# Replacements in a minibinder against an SGNH esterase

The target is an SGNH hydrolase-type esterase domain-containing protein from Bacillales.

Target sequence: MKRKYKIACLGDSMTAFWGTEMPELKASLESKFPEQPFELFNYGVSGTRAEYGIYRVSHDFPSPSGTGIQKCLSSVSPDLVVVESFAYNHRLDGKHRIENYHQVLRQLLDEIKATTPAQVVFLITIPPEKENFLDHIPTYQNVAKDLRQEWAAYSEMYLQAAVQFAENENVPYINVFELVREKVSSGVPIRWFIDQNDHIHPSRYAYELIAEEITEAIIRYDFIK

Starting binder sequence: MLREFVRKTFEEFRKRIGGSPIPPEYLNELRIEVYNRIAEEGLDFDRDELEEIMFEVEKEFLK

Predicted complex (target, then binder):
Amino acid sequence: MKRKYKIACLGDSMTAFWGTEMPELKASLESKFPEQPFELFNYGVSGTRAEYGIYRVSHDFPSPSGTGIQKCLSSVSPDLVVVESFAYNHRLDGKHRIENYHQVLRQLLDEIKATTPAQVVFLITIPPEKENFLDHIPTYQNVAKDLRQEWAAYSEMYLQAAVQFAENENVPYINVFELVREKVSSGVPIRWFIDQNDHIHPSRYAYELIAEEITEAIIRYDFIK
Amino acid sequence: MLREFVRKTFEEFRKRIGGSPIPPEYLNELRIEVYNRIAEEGLDFDRDELEEIMFEVEKEFLK
Repeated sequence: MKRKYKIACLGDSMTAFWGTEMPELKASLESKFPEQPFELFNYGVSGTRAEYGIYRVSHDFPSPSGTGIQKCLSSVSPDLVVVESFAYNHRLDGKHRIENYHQVLRQLLDEIKATTPAQVVFLITIPPEKENFLDHIPTYQNVAKDLRQEWAAYSEMYLQAAVQFAENENVPYINVFELVREKVSSGVPIRWFIDQNDHIHPSRYAYELIAEEITEAIIRYDFIK
Repeated sequence: MLREFVRKTFEEFRKRIGGSPIPPEYLNELRIEVYNRIAEEGLDFDRDELEEIMFEVEKEFLK
């Protein structure tokens, strides 16, 4: 009798846009662990900061699909929580608030540990493409191109800060940010990793890569006993 | 003055969502609205100064 291994993915739109079923993750896990059933929960909420991530660990919240209430993350009794950095949603904090960002991340990890026995892995997502960041999105209709490009640079700065946080705190982590940067420096076009309709979110190709990296992290950190 | 502009924008937003403390999930939308309104009004601003002002003012509107 095999119990389902429960994985909850917590984050902002970088997690939410994966979709409820997270099919790339399901496929990757089933391929690597064919005798282990999984149950996957998407706890992404678009446009939100790490502070709201803390709230959603222990408080029910409005479903992002608009169909009622989603139960708090701790209520599903996850075995693993994949915590995405929220870095993109901290970009507007500017260059002087990295310490505040780290403090919020610490509070988030502490809340997960206080309310669940789950293992935790930190996920630092894809880098931005500066040239066309947020191009043609109505929400940003009055934001000048050079300001949007500066916002991409701040997103990258917060992604780097997320890596530093994970290393300083000795937290298990998955550095997709650097992995993609290495691939791009080797000649892979960055547009392969970024949704070409909104110029910010992961492409399906990127979600395949992220899924493989989560699967490998489960092995690397020996999460499934 | 830029601070008063930011505060007024935040207060109008708070009224639209029912007058409660602004939940943290709205902070980025709120900051973007400030940038959009600055552009609509043709106001000059220093980016570092604006970001500091927004950070300070948003504390007034959180729980």

All structures and changes in binding described here are computed predictions, not laboratory measurements.

Step 1. The P24→L variant is predicted to bind the target better than the starting design. In binder helix 2, proline only grazes target R49, whereas leucine rests against target E51, probably helped by its longer reach. Binder F55 also picks up contact with target D93. This variant becomes the template, the best design so far, on which further replacements are made.

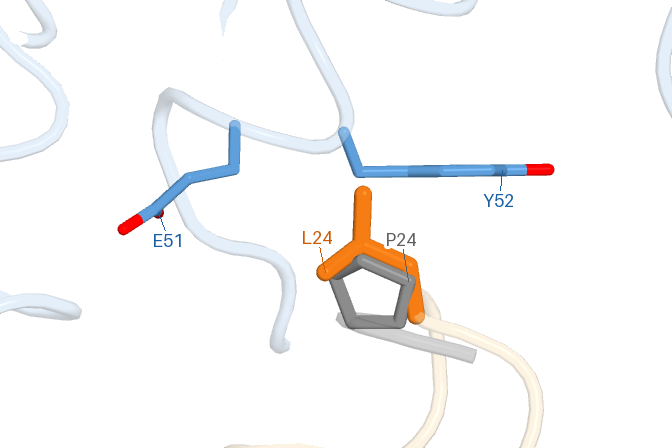
P24→L near target E51 and Y52, with the old side chain gray, the new one orange and target residues blue. Only one of the repeated predictions is pictured each time, with dashes for its possible hydrogen bonds; the text follows the consensus of the predictions, so the two can differ.

Step 2. In the E40→F variant, predicted recognition of the target is poorer than in the template. The helix 2 glutamate hydrogen-bonds to target N142. Phenylalanine cannot make that bond and finds no lasting contact in exchange, which may explain the loss. Binder F55 also leaves target D93. The template keeps E40.

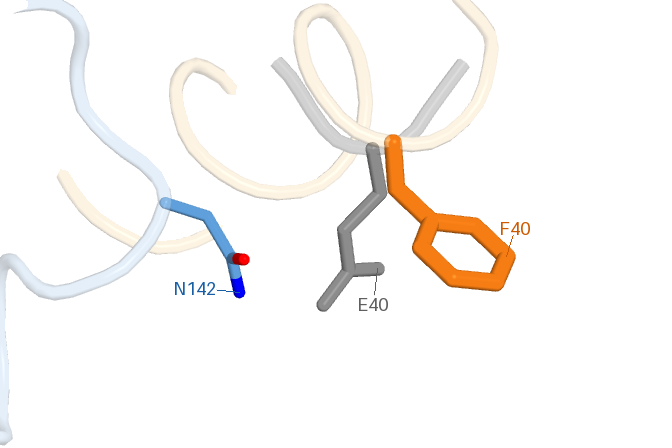
E40→F beside target N142.

Step 3. The variant with E25→Q, A39→Q and F45→I is expected to roughly keep its affinity. The two glutamines in helix 2 preserve the contacts with target Y52 and N142, respectively. In the binder's loop, isoleucine gives up only a marginal contact with target L147. The interface changes little, and none of the three is carried forward.

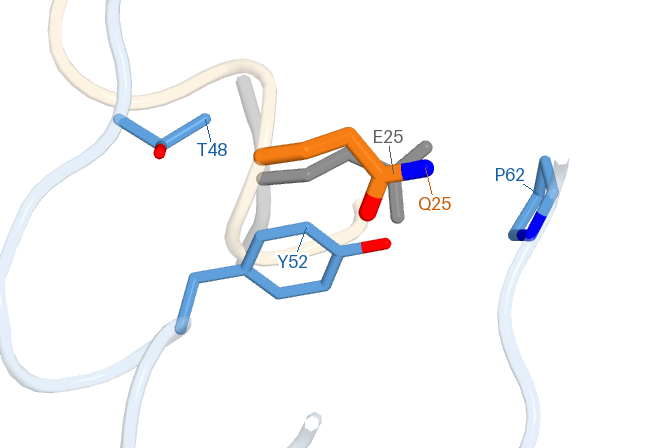
E25→Q with target T48, Y52 and P62.

Step 4. The computed effect of N28→D, F45→K and E51→V together is unfavorable for binding. Binder N28, in helix 2, lies against target R49 and hydrogen-bonds to the backbone and side chain of target N89; aspartate merely touches target L92. The loop lysine has no stable partner, while the valine in helix 3 settles against target D93. Binder E40 also loses its bond to target N142. The missing hydrogen bonds are a plausible cause, but this step cannot separate the three replacements, and all are dropped.

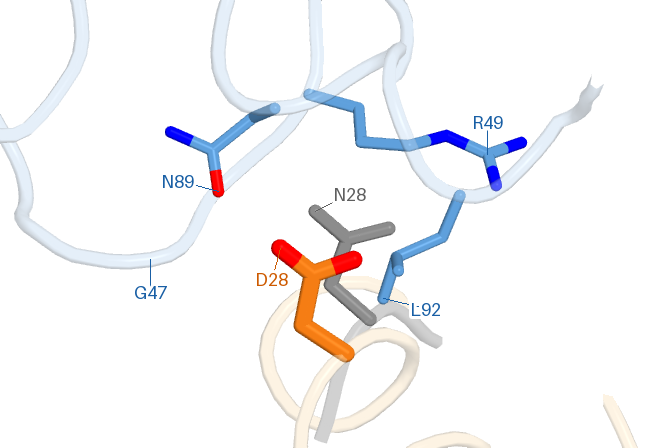
N28→D among target G47, R49, N89 and L92.

Step 5. F55→W, applied to the template, yields a tighter binder in the prediction. The helix 3 phenylalanine lies against target D93 and R97, and tryptophan keeps both while extending to target N100. Its larger ring probably covers more of this polar surface, where arginine makes a good partner for an aromatic face. W55 joins the template.

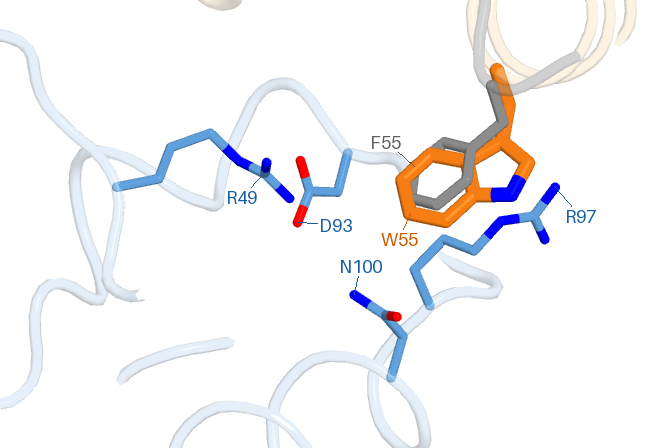
F55→W with target R49, D93, R97 and N100.

Step 6. Adding Y35→M to the binder is expected to make binding much weaker. The helix 2 tyrosine sits against the hydrophobic target pair L147 and W151, and methionine retains only L147. A flexible chain seems a poor substitute for a broad ring here. New contacts elsewhere, including a salt bridge from binder E58 to target R49, do not compensate. Y35 stays.

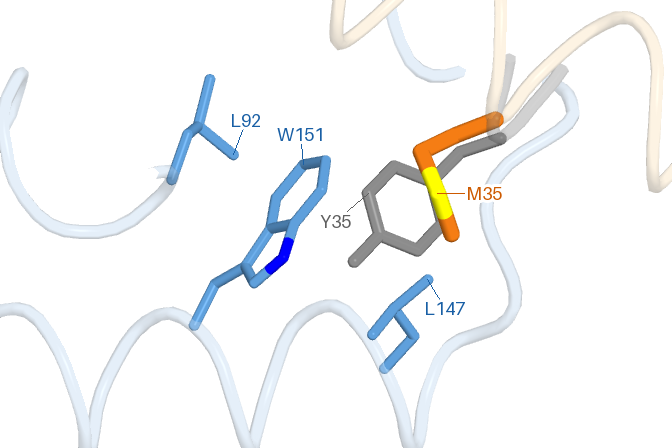
Y35→M near target L92, L147 and W151.

Step 7. The N28→D variant, now without accompanying replacements, is predicted to bind the target far worse. The modelled complex is too uncertain for its contacts to be read. Aspartate resembles asparagine in shape but is charged and lacks the amide hydrogen-bond donor, so it may be unable to reproduce the bonds to target N89. The template is unchanged.

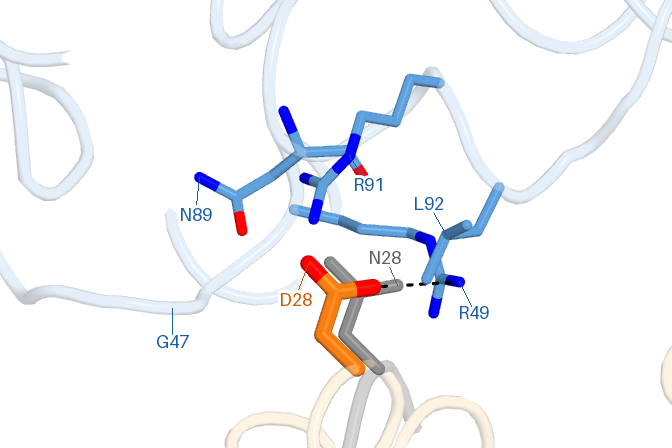
N28→D with target G47, R49, N89, R91 and L92.

Step 8. In the variant with F45→Y and R47→L, predicted recognition of the target is improved over the template. Either ring at loop position 45 only brushes target L147. In helix 3, leucine gives up arginine's salt bridge to target E150 but still lies against target L147, E150 and Y154, suggesting that this patch does not require a charge. Hydrogen bonds also appear from binder N36 to the backbone of target N142, and from binder E51 to target Y154. Both replacements enter the template, their separate contributions unknown.

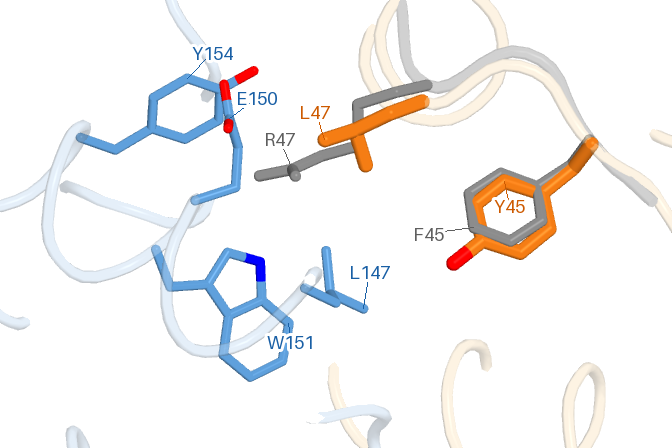
R47→L and F45→Y near target L147, E150, W151 and Y154.

Step 9. The variant with N28→S and W55→F suffers a large loss of predicted affinity. Serine hydrogen-bonds to target N89 and the backbone of target G47, but lacks asparagine's bond to the N89 backbone and its contacts with target R49 and L92. Phenylalanine keeps target R97 and N100 but loses D93, and both hydrogen bonds gained in step 8 disappear. Either smaller side chain could contribute, and neither is kept.

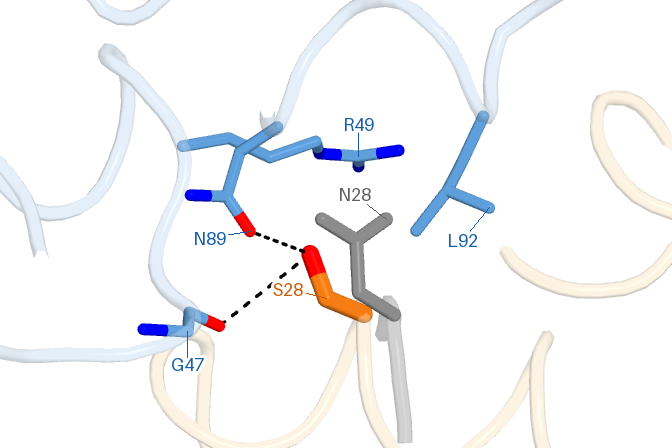
N28→S among target G47, R49, N89 and L92.

Step 10. The modelled effect of W55→Y is unfavorable for binding. Tyrosine touches only target R97, where tryptophan spans target D93, R97 and N100, and binder N36 loses its bond to the backbone of target N142. As with phenylalanine, a single ring appears to cover too little of the patch. The template retains W55.

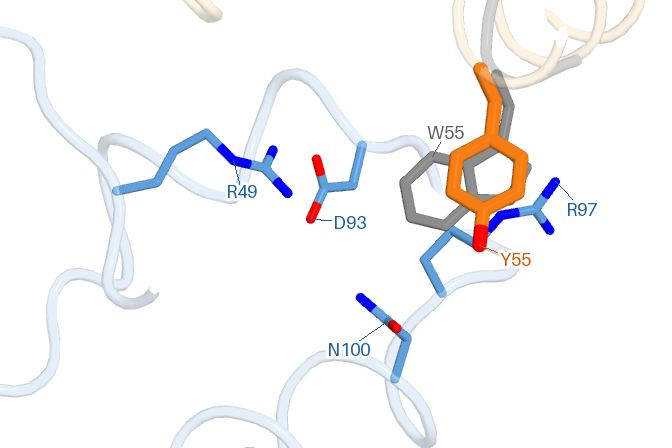
W55→Y with target R49, D93, R97 and N100.

Step 11. E25→P, applied to the template, is predicted to yield a tighter binder. Both residues rest on target Y52, so the contact changes lie nearby. Binder L24 reaches target Y52, binder N28 hydrogen-bonds to target R49, and binder R31 trades its salt bridge with target D93 for a bond to the backbone of target L92. Proline is often well tolerated near the start of a helix and may steady this end of helix 2. P25 is carried forward.

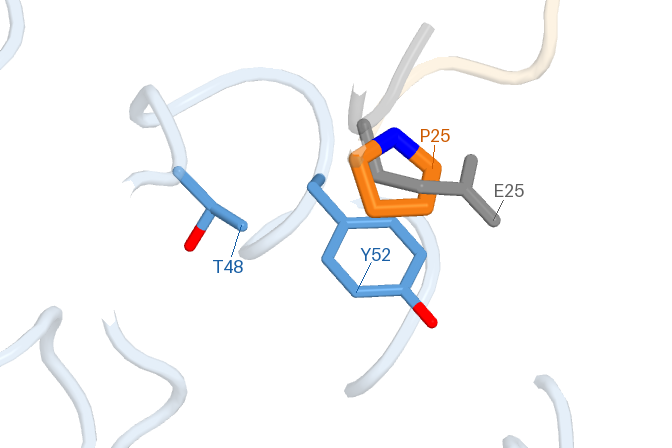
E25→P beside target T48 and Y52.

Step 12. Adding N28→M is expected to make binding far weaker. Methionine fits against target G47, N89 and L92 but makes none of asparagine's hydrogen bonds to target R49 and N89. Taken with the aspartate and serine variants, this suggests that the site favors the particular bonding geometry of a short amide. N28 remains.

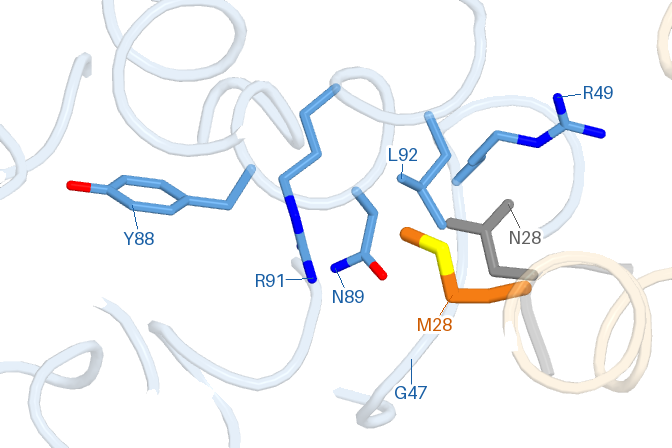
N28→M with target G47, R49, Y88, N89, R91 and L92.

Step 13. The E52→D variant is predicted to bind the target about as well as the template. Both acids form a salt bridge from helix 3 to target R97, so the pairing apparently tolerates a shorter side chain. Binder R31 regains its bridge to target D93 without evident net benefit. The template keeps E52.

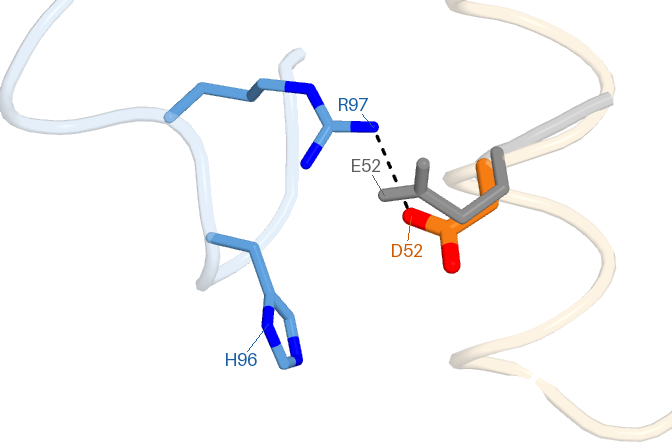
E52→D near target H96 and R97.

Step 14. In the L27→Q variant, computed recognition of the target is poorer than in the template. Glutamine, in helix 2, preserves leucine's contact with target R49 and adds a hydrogen bond to it. However, that arginine loses its hydrogen bond with binder N28 and its salt bridge with binder E58. The new bond may therefore displace more useful ones, and L27 stays.

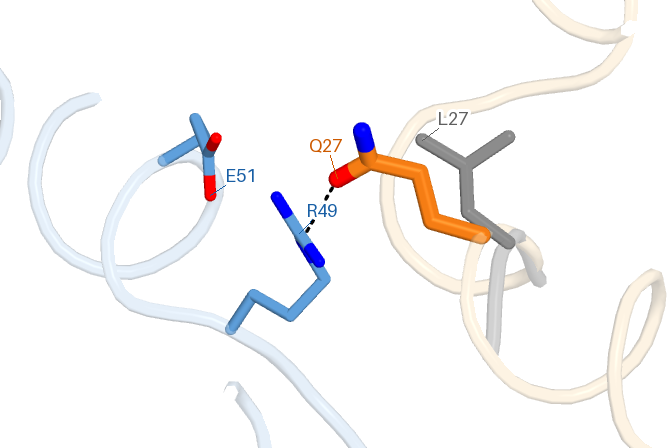
L27→Q beside target R49 and E51.

Step 15. The variant with R7→Q, R31→K and A39→G gains predicted affinity. Position 7, in binder helix 1, has no lasting target contact before or after. In helix 2, lysine gives up arginine's bond to the backbone of target L92 but stays against that residue and forms a salt bridge with target D93, although the like charge of target R49 remains close. Glycine largely withdraws from target N142, which binder E40 now lies against. Target R49 loses its contact with binder L27 and its hydrogen bond with binder N28. These mixed changes single out no cause, and all three replacements enter the template.

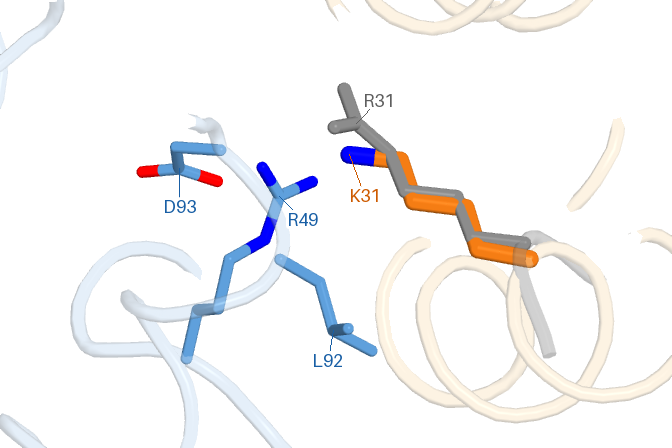
R31→K with target R49, L92 and D93.

Step 16. The predicted effect of L24→I with W55→E is strongly unfavorable for binding. Isoleucine keeps target E51 but loses target Y52, and glutamate retains only target R97 of tryptophan's three partners. Binder E52 loses its salt bridge to that arginine, while binder E58 switches to it from target R49. Removing the large ring is a likely cause given step 10, though isoleucine may contribute. Neither is adopted.

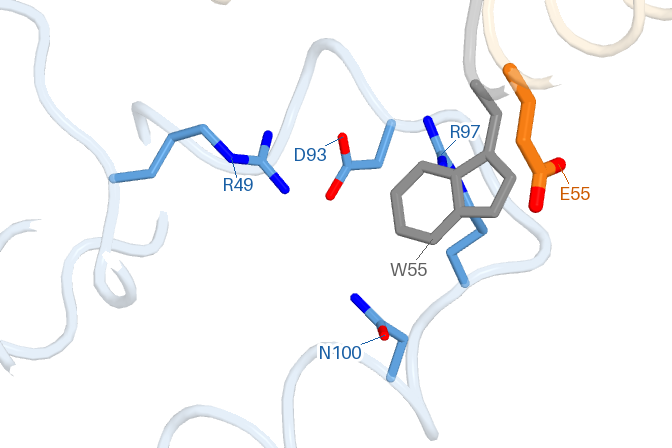
W55→E near target R49, D93, R97 and N100.

Step 17. I32→L and N36→K, applied together in helix 2, yield a looser binder in the prediction. Leucine keeps isoleucine's contacts with target L92 and Y140 and adds target W151. Lysine only skims target T139 and N142, where asparagine hydrogen-bonds to both backbones, and binder E58 loses its bridge to target R49. The lost bonds may outweigh the added contact, but neither replacement is tested alone. The template stands.

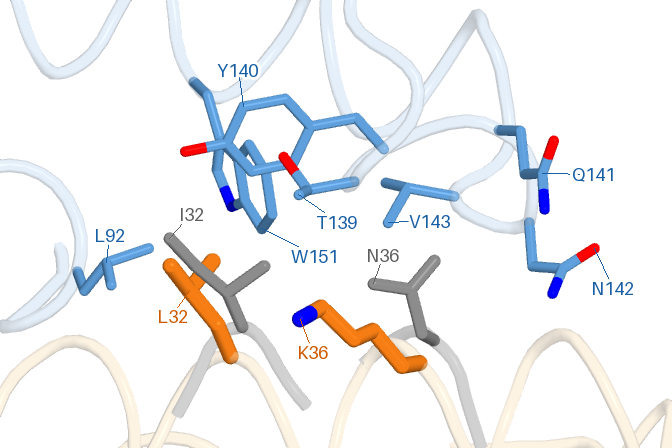
I32→L and N36→K with target L92, T139, Y140, N142 and W151.

The best design overall is the template from step 15, which is predicted to bind far better than the start. It carries R7→Q, P24→L, E25→P, R31→K, A39→G, F45→Y, R47→L and F55→W.

Final binder sequence: MLREFVQKTFEEFRKRIGGSPIPLPYLNELKIEVYNRIGEEGLDYDLDELEEIMWEVEKEFLK

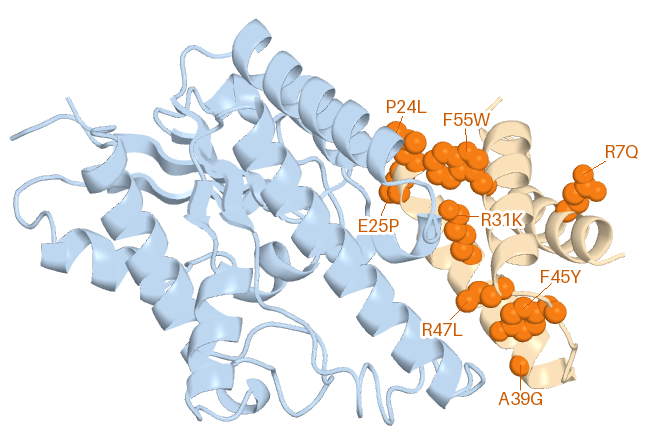
The final complex, with the target pale blue, the binder pale orange and side chains that differ from the start as orange spheres.

For this target, the predictions favor an interface carried by binder helices 2 and 3. In helix 2, they favor asparagine at 28 to bond with target N89, and an aromatic ring at 35 against target L147 and W151. Leucine at 24 and proline at 25 suit the surface around target E51 and Y52. Less directly supported are a hydrophobic side chain at 32 against target L92 and Y140, asparagine at 36 for the backbone of target T139 and N142, and lysine at 31 beside target D93.

In helix 3, the predictions favor tryptophan at 55 across target D93, R97 and N100. They accept leucine at 47 against target L147, and either acid at 52 opposite target R97. Binder D48 and E58 supply further salt bridges to target K95 and R49, though neither is varied.

The predictions argue against replacing binder N28 or Y35, shrinking W55, or placing glutamine at 27 or phenylalanine at 40. A new contact is best weighed against the existing ones it disturbs.